Designing a minibinder against a JAB domain-containing protein

Our target is a JAB domain-containing protein from Hyphomicrobiales: MTIALVFDVDRTRVRIESGPVALFEAHRQTRFYHREAGGQLFGNVGRTRWTVSHATGPDQRDRRSRFGFRPDRGREQQEIEAYHAHGFDYLGDWHTHPENVPKPSERDLLSIDEIVRRSTHHLPGFLLCIVGRLDFPSGIWLSFHDQDGQVVRGRPLTS

Our starting binder is: NARLVLRPIFVPLKDDKDGKKYLKVRALIVVPDDADSDEPPEVTVKKLDDGVRVTVNDASVFIPKGADSATLTLSDGTRASISVSEERDD

Modelled complex:
């Protein structure tokens, strides 16, 4: 059974809906030969809550290995435009790690910082979600990355 | 092309006793590959009797009540896709 996940990220609540959670669970690297999967997060920014209602990926155009994920940039741009037209905003990225309790690598941090730098004004930063092998919440990482390079780790809320 | 996802601009609705209703204005801005501007676009929203006026730098568009979107093209070729919705806090 797949349920939504809720995190406190500083003073903002982030809810990841069951659809994206099910996608994360389906792509866990539970076997040694599984490749990293990833994609983009979409949803809504309210005054007191961010809601991740959709997640995309992986796509056959992405470059994937057991220890790396590089999304196709054309696909990403198409997704952002399509989701915006349907009332959803790009909120950040997700990908899997082959470890039990996931943590961002140095490469992950550089990648999300690049995305944040290319984004200016009004949206203060982006989410990074990393999916490990353990059941949630132990097997999921969430962080928020702002334009000053600050990182706020999301704290999962227990049900 | 560069893509900018703007934080929604929230415009409270005056006739709402609890302060829970608001207009949410969203914009997606696409900057041309050859743009050199370091300045992020400035976005403002003015609530009018029959709609909203959204200004992005040197361009402005009126979105009447009942309409939910518009596009703007700035003088440097930057495009803005704007949407408006009425929403409510939980």
């Amino acid at each position: 059974m797949t349920i939504a996940l809720v995190f406190d990220v500083d003073r903002t609540r982030v809810r990841i809906e069951s659809g994206p959670v099910a996608l994360f669970e389906a792509h866990r690297q539970t076997r040694f030969y599984h490749r990293e999967a990833g994609g983009q997060l979409f949803g809504n920014v309210g005054r007191t809550r961010w809601t991740v209602s959709h997640a995309t990926g992986p796509d056959q155009r992405d470059r994937r290995s057991r220890f790396g994920f590089r999304p196709d940039r054309g696909r990403e741009q198409q997704e952002i435009e399509a989701y915006h037209a349907h009332g959803f905003d790009y909120l950040g990225d997700w990908h899997t790690h082959p470890e039990n309790v996931p943590k961002p690598s140095e490469r992950d941090l550089l990648s999300i910082d690049e995305i944040v730098r290319r984004s200016t004004h009004h949206l203060p930063g982006f989410l990074l979600c990393i999916v490990g092998r353990l059941d949630f919440p132990s097997g999921i990482w969430l962080s928020f990355h702002d334009q000053d390079g600050q990182v706020v780790r999301g704290r999962p809320l227990t049900s | 092309n560069a893509r900018l996802v703007l934080r929604p601009i929230f415009v409270p609705l005056k006739d709402d006793k609890d302060g829970k209703k608001y207009l949410k204005v969203r914009a997606l801005i696409v900057v041309p590959d050859d743009a050199d501007s370091d300045e992020p676009p400035e976005v403002t929203v003015k609530k009018l009797d029959d709609g909203v006026r959204v200004t992005v730098n040197d361009a402005s568009v009126f979105i009447p009540k009942g309409a939910d979107s518009a596009t703007l093209t700035l003088s440097d070729g930057t495009r803005a896709s704007i949407s408006v919705s009425e929403e409510r806090d939980d």

Every structure and effect here is computed rather than measured, with each effect drawn from comparing predicted interfaces.

1. We begin with R26Q/P41H. R26, on the binder's second strand, hydrogen-bonds to target H84, lies against G87 and forms a salt bridge with target D89. Binder loop residue P41 only grazes target T120 to H122. The pair is predicted to weaken binding greatly, so the starting design remains the current lead. The mutant cannot be placed reliably on the target. Losing the arginine's charge is a plausible cause, though we cannot separate the two substitutions.

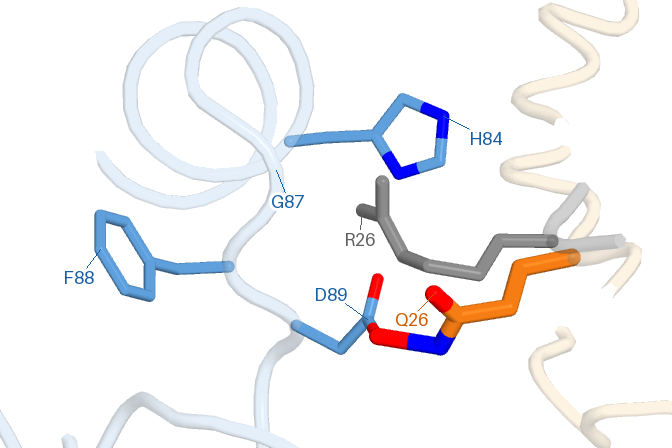
R26Q near target H84, G87 and D89, with the old side chain gray, the new one orange and target residues blue. Here and below, any dashes link polar atoms that lie close in one sampled model; the text counts only contacts that most of the models share.

2. Next is K20P/R26K. Binder K20, in a loop, brushes target R47, while R26 spans target H84 and D89. Checked in silico, this looks like a major downgrade, again without a dependable bound structure. Lysine keeps the charge at position 26, so arginine's reach and hydrogen bonding may matter too, but the proline could also be responsible.

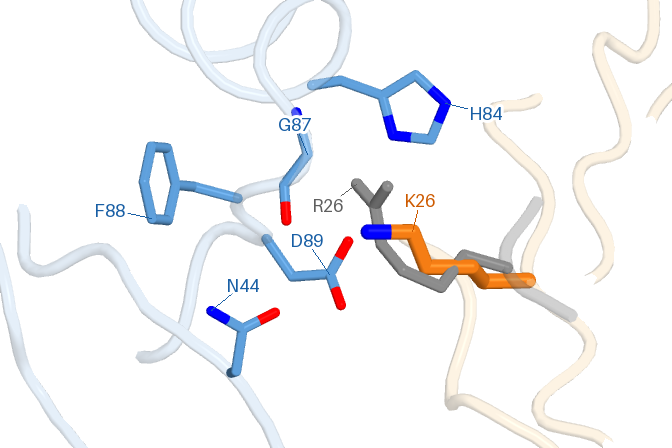
R26K beside target N44, H84, G87 and D89.

3. Now consider P8T/D89S. P8, on the binder's first strand, rests against target V45, and the binder's own D89, in its tail, pairs with target R47. The predicted binding outlook is positive, and this becomes the current lead. T8 only skims target D89 and L123, and S89 has no lasting contact. Binder L6 gains target L123, while G19 loses its hydrogen bond to target R47. Removing proline restores a backbone NH and may suit the strand, although neither substitution is tested alone.

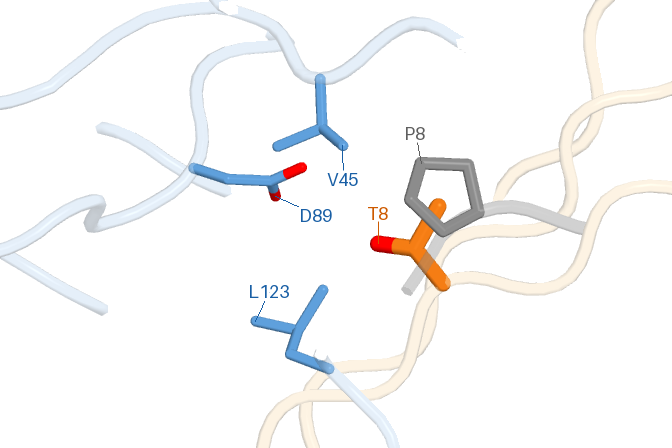
P8T near target V45, D89 and L123.

4. In A27I/S89D, we start from a second-strand alanine that hardly reaches target H84 and a tail serine with no steady partner. With these substitutions, the modelled binder appears to bind more tightly, and both carry forward. Binder D89 recovers its salt bridge to target R47, and the G19 hydrogen bond returns. I27 still hardly reaches H84. The restored charge pair may help, as may isoleucine's preference for strands.

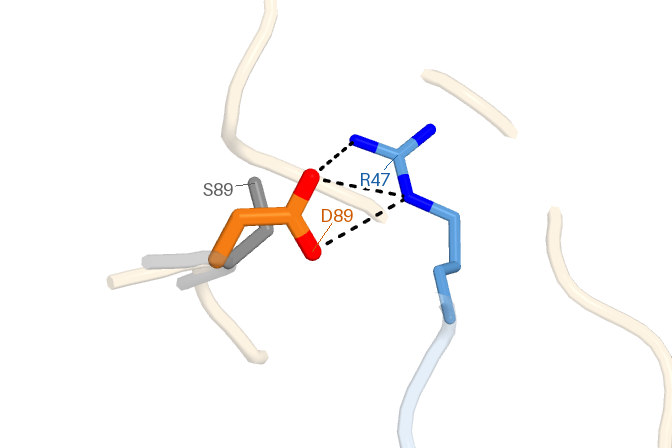
S89D beside target R47.

5. We turn to R7K/S81D. First-strand R7 hydrogen-bonds to target T120 and lies along H121 and H122, while S81, on the seventh strand, grazes target H84. The pair is predicted to leave binding about unchanged, so we keep the current lead. K7 hydrogen-bonds to target H121 instead, D81 stays marginal, and binder R79 pairs with target E81. One set of polar contacts may simply be replacing another.

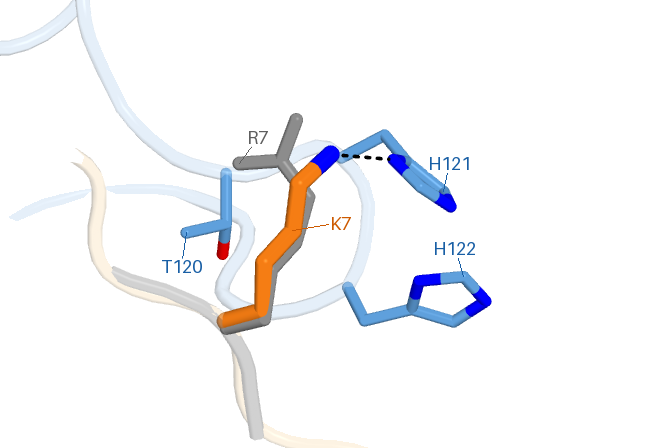
R7K alongside target T120, H121 and H122.

6. R7G removes that same arginine side chain from the target's T120 to H122 loop. Computationally, it looks like an upgrade, and it joins the current lead. G7 makes only glancing contact with target H122 and L123, but the backbone of binder V43 gains a hydrogen bond to H122. Perhaps a long side chain, whether arginine or lysine, keeps this loop from settling against the binder.

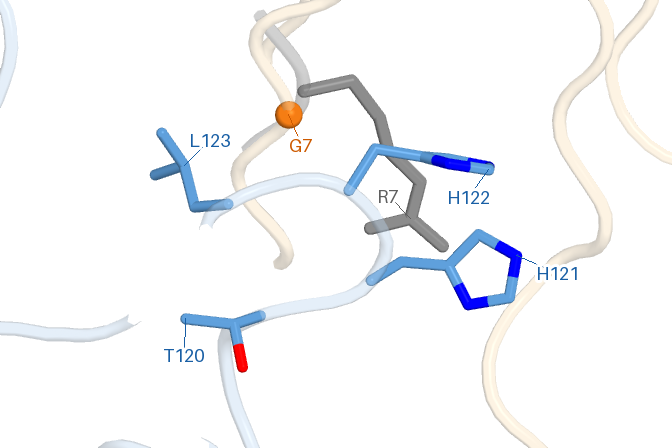
R7G beside target residues T120 to L123.

7. T8V changes a first-strand threonine that now leans on target L123. The computed outlook for binding is positive, and we carry the valine forward. V8 touches both V45 and L123 of the target and forms a backbone hydrogen bond with H122. The two side chains have nearly the same shape, so trading a hydroxyl for a methyl probably suits these nonpolar neighbours.

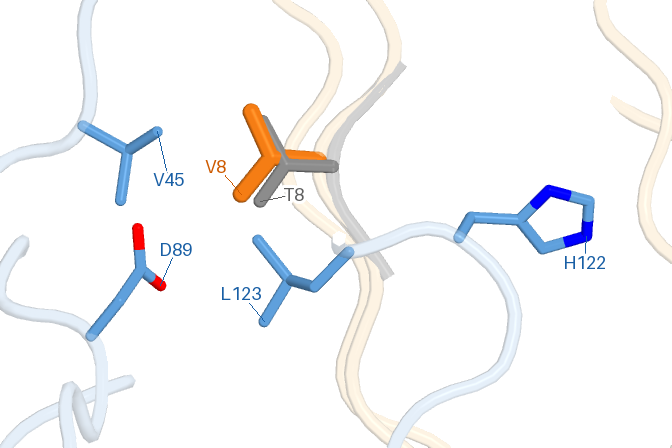
T8V among target V45, D89, H122 and L123.

8. G7Y/R26H alters the glycine bordering target H122 and L123, and the arginine holding target H84 and D89. In the prediction, this mutant appears to bind far less tightly, and we set it aside. Y7 lies on target H122. H26 still touches H84, but offers target D89 a hydrogen bond in place of a salt bridge. Binder L6 and V8 lose backbone bonds to target H121 and H122. Bulk at position 7, lost charge at 26, or both could explain it.

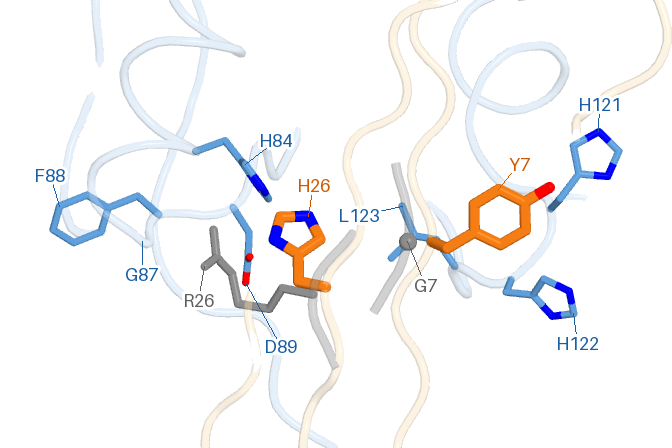
G7Y/R26H with target H84, G87, D89 and H121 to L123.

9. Next comes V8I/S81D. Binder V8 contacts target V45, L123 and the H122 backbone, and S81 sits at the edge of target H84. We expect this pair to leave binding essentially unchanged, and it is not kept. I8 retains the nonpolar contacts and reaches target D89, but lacks the backbone bond. D81 remains peripheral, and binder R79 again pairs with target E81. The gains and losses may cancel.

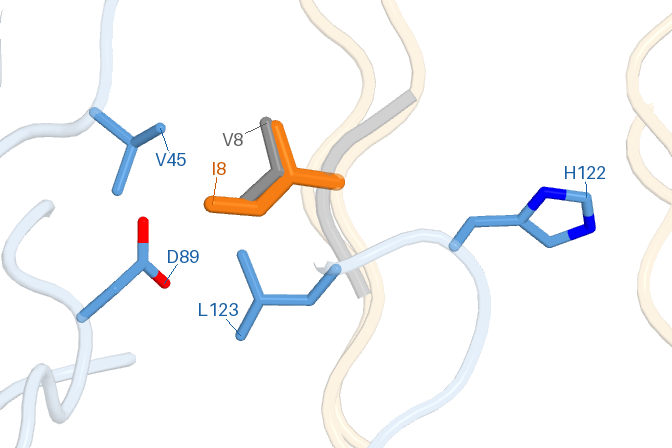
V8I among target V45, D89, H122 and L123.

10. L28Y replaces a second-strand leucine resting on E81 and H84 of a target helix. In silico, this looks like a severe downgrade, so leucine stays. Y28 adds target I80, yet binder L6 loses its backbone bonds to target S119 and H121, and binder I9 leaves H122. The larger ring probably shifts the binder enough to spoil the backbone pairing next door.

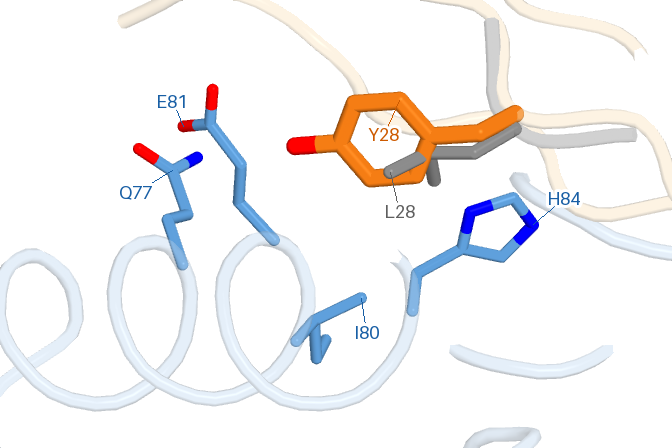
L28Y against target Q77, I80, E81 and H84.

11. I27S changes the neighbouring isoleucine, which only brushes target H84. The predicted outlook is neutral, and the current lead stands. S27 hydrogen-bonds to target H121, and binder R3 and L4 gain bonds to target R118 and S119. However, R3 approaches the like charge of R118, and binder V8 loses target V45 and its bond to H122. This looks like an even trade.

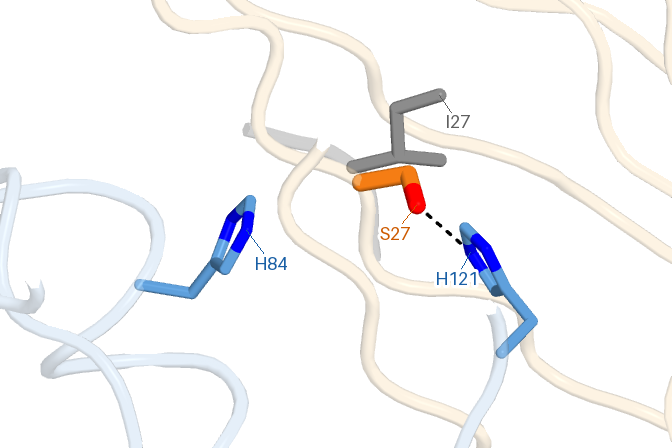
I27S near target H84 and H121.

12. Now take L4I/Y22F. First-strand L4 lies against target Q77, I80 and E81, and second-strand Y22 against target R47. With both substitutions, the modelled binder appears to bind about as tightly, and neither is retained. I4 keeps Q77 and I80 and adds a backbone bond to target S119, while F22 still meets R47. The tyrosine hydroxyl seems dispensable here.

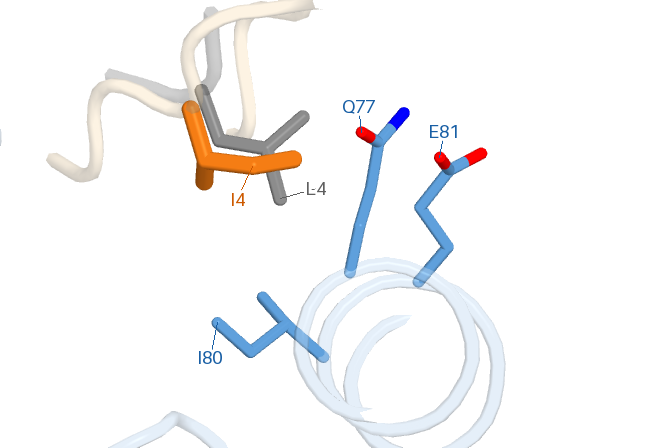
L4I against target Q77, I80 and E81.

13. R3H replaces an arginine early in the first strand that scarcely meets target R118. It is predicted to leave binding much as it is, so R3 remains. H3 is equally marginal, while binder V43 gains a bond to target H121 and V8 loses one to target H122. This side chain probably contributes little.

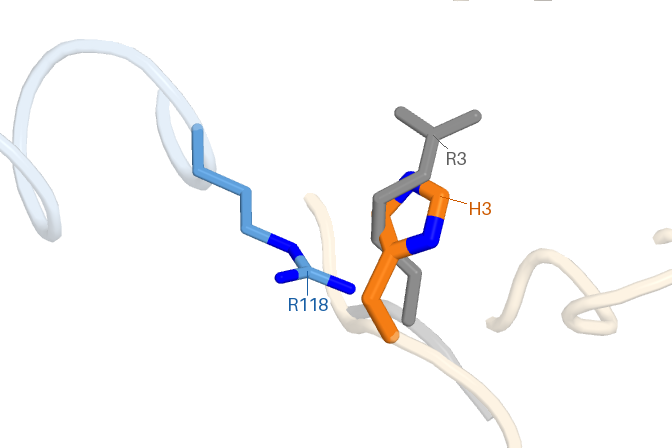
R3H near target R118.

14. In L6E/I27R, we change a first-strand leucine that nestles against target Y90 and F126 and pairs its backbone with S119 and H121. We also change I27, on the fringe of target H84. The calculation makes this look like a large downgrade, and we discard it. E6 holds no stable contact, R27 lies on target H122, and binder V8 loses target V45. Placing a carboxylate in an aromatic patch is a likely cost, though the arginine may share the blame.

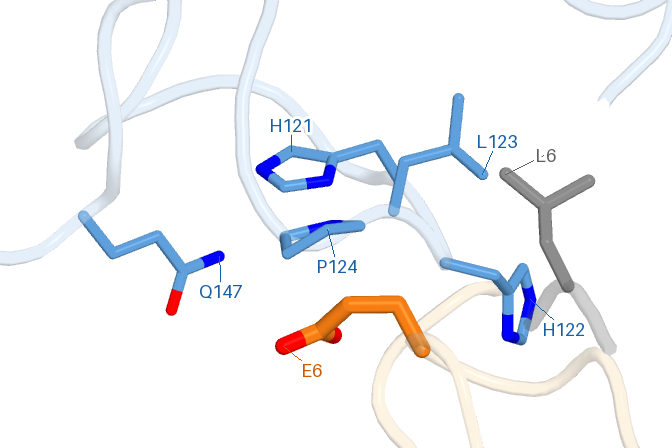
L6E, with the old binder overlaid on the new pose, near target H121 to P124 and Q147.

15. R79A trims a seventh-strand arginine that grazes target E81. The computed outlook is neutral, and we stay with the current lead. A79 has no steady partner, and binder V8 slips from target V45. Since mutants that form the salt bridge from R79 to E81 also come out level, that pairing seems optional.

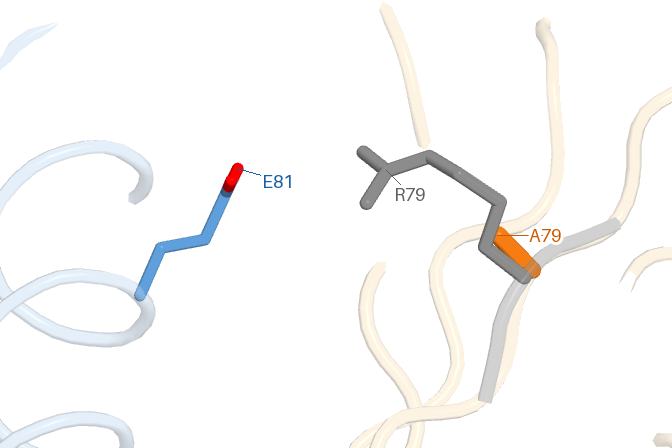
R79A near target E81.

16. G7S adds a small side chain where glycine skims target H122 and L123. With it, the binder appears just as tightly bound in the prediction, and glycine stays. S7 lightly touches target H121 and H122. Binder V8 and V43 lose their bonds to H122, while L28 gains target I80. A small residue seems tolerated, and those bonds are apparently not indispensable.

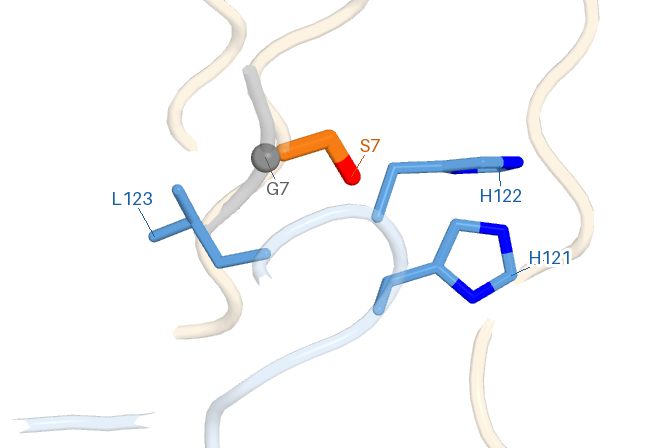
G7S beside target H121, H122 and L123.

17. L4F puts a ring where leucine meets target Q77, I80 and E81. It is expected to leave binding roughly unchanged, and is not adopted. F4 keeps I80 and reaches target Y90 and S119, while binder L6 loses target F126. The ring may take up some of the space L6 uses, offsetting its own gains.

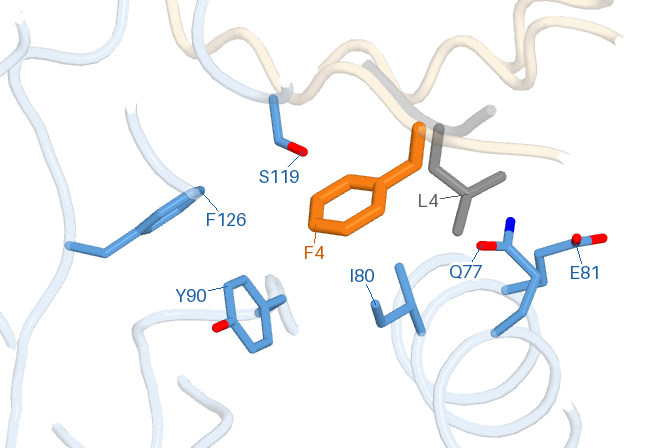
L4F among target Q77, I80, E81, Y90, S119 and F126.

18. L6Y replaces the leucine that contacts target Y90 and F126 and bonds to the S119 and H121 backbone. Checked in silico, it looks like a downgrade, so we keep leucine. Y6 leaves both aromatic residues for target L123 and pairs with the T120 backbone instead. Binder V8 and P41 also lose hydrogen bonds to that target loop. Tyrosine is probably too large or too polar for the leucine's place.

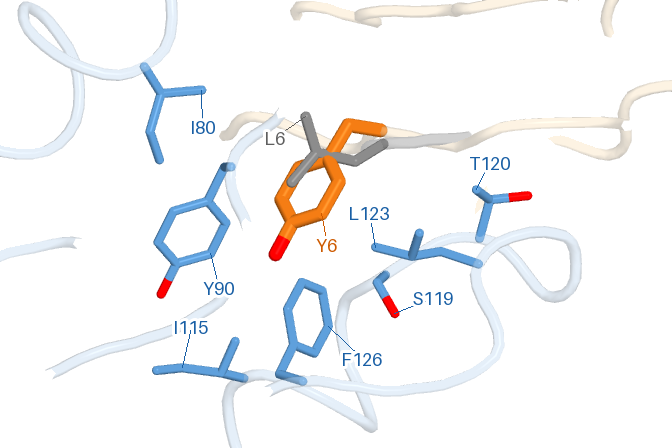
L6Y among target I80, Y90, S119, T120, L123 and F126.

The best design overall is mutant 7, which carries R7G/P8V/A27I relative to the start. It has a confidently modelled interface and is predicted to bind far better than the starting binder.

Its sequence is: NARLVLGVIFVPLKDDKDGKKYLKVRILIVVPDDADSDEPPEVTVKKLDDGVRVTVNDASVFIPKGADSATLTLSDGTRASISVSEERDD

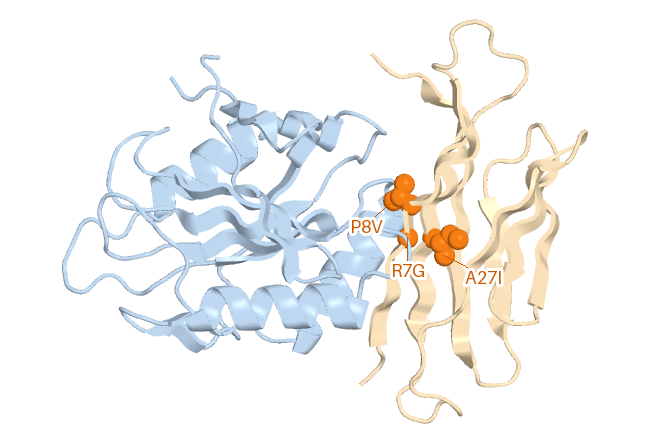
The whole final complex, with the target pale blue, the binder pale orange and side chains that differ from the start as orange spheres.

So what does this target want? The predictions favor a first strand that pairs its backbone with the target's S119 to H122 stretch and presents moderately sized nonpolar side chains. That means leucine at binder position 6 for target Y90 and F126, and valine or isoleucine at 8 for target V45 and L123. Between them, position 7 does best with glycine or serine, while position 4 accepts several hydrophobic shapes.

On the second strand, they favor leucine at 28 against the target helix and arginine at 26 for target H84 and D89, although R26 is only ever replaced alongside another substitution. Binder F10 and Y22 lie against target R47, and the acidic tail meets target R47 and R49, but their separate worth is untested. Binder positions 3 and 79 appear forgiving. The predictions argue against tyrosine at 6 or 28 and, less certainly, against a charge at 6, bulk at 7, proline at 8 or giving up R26.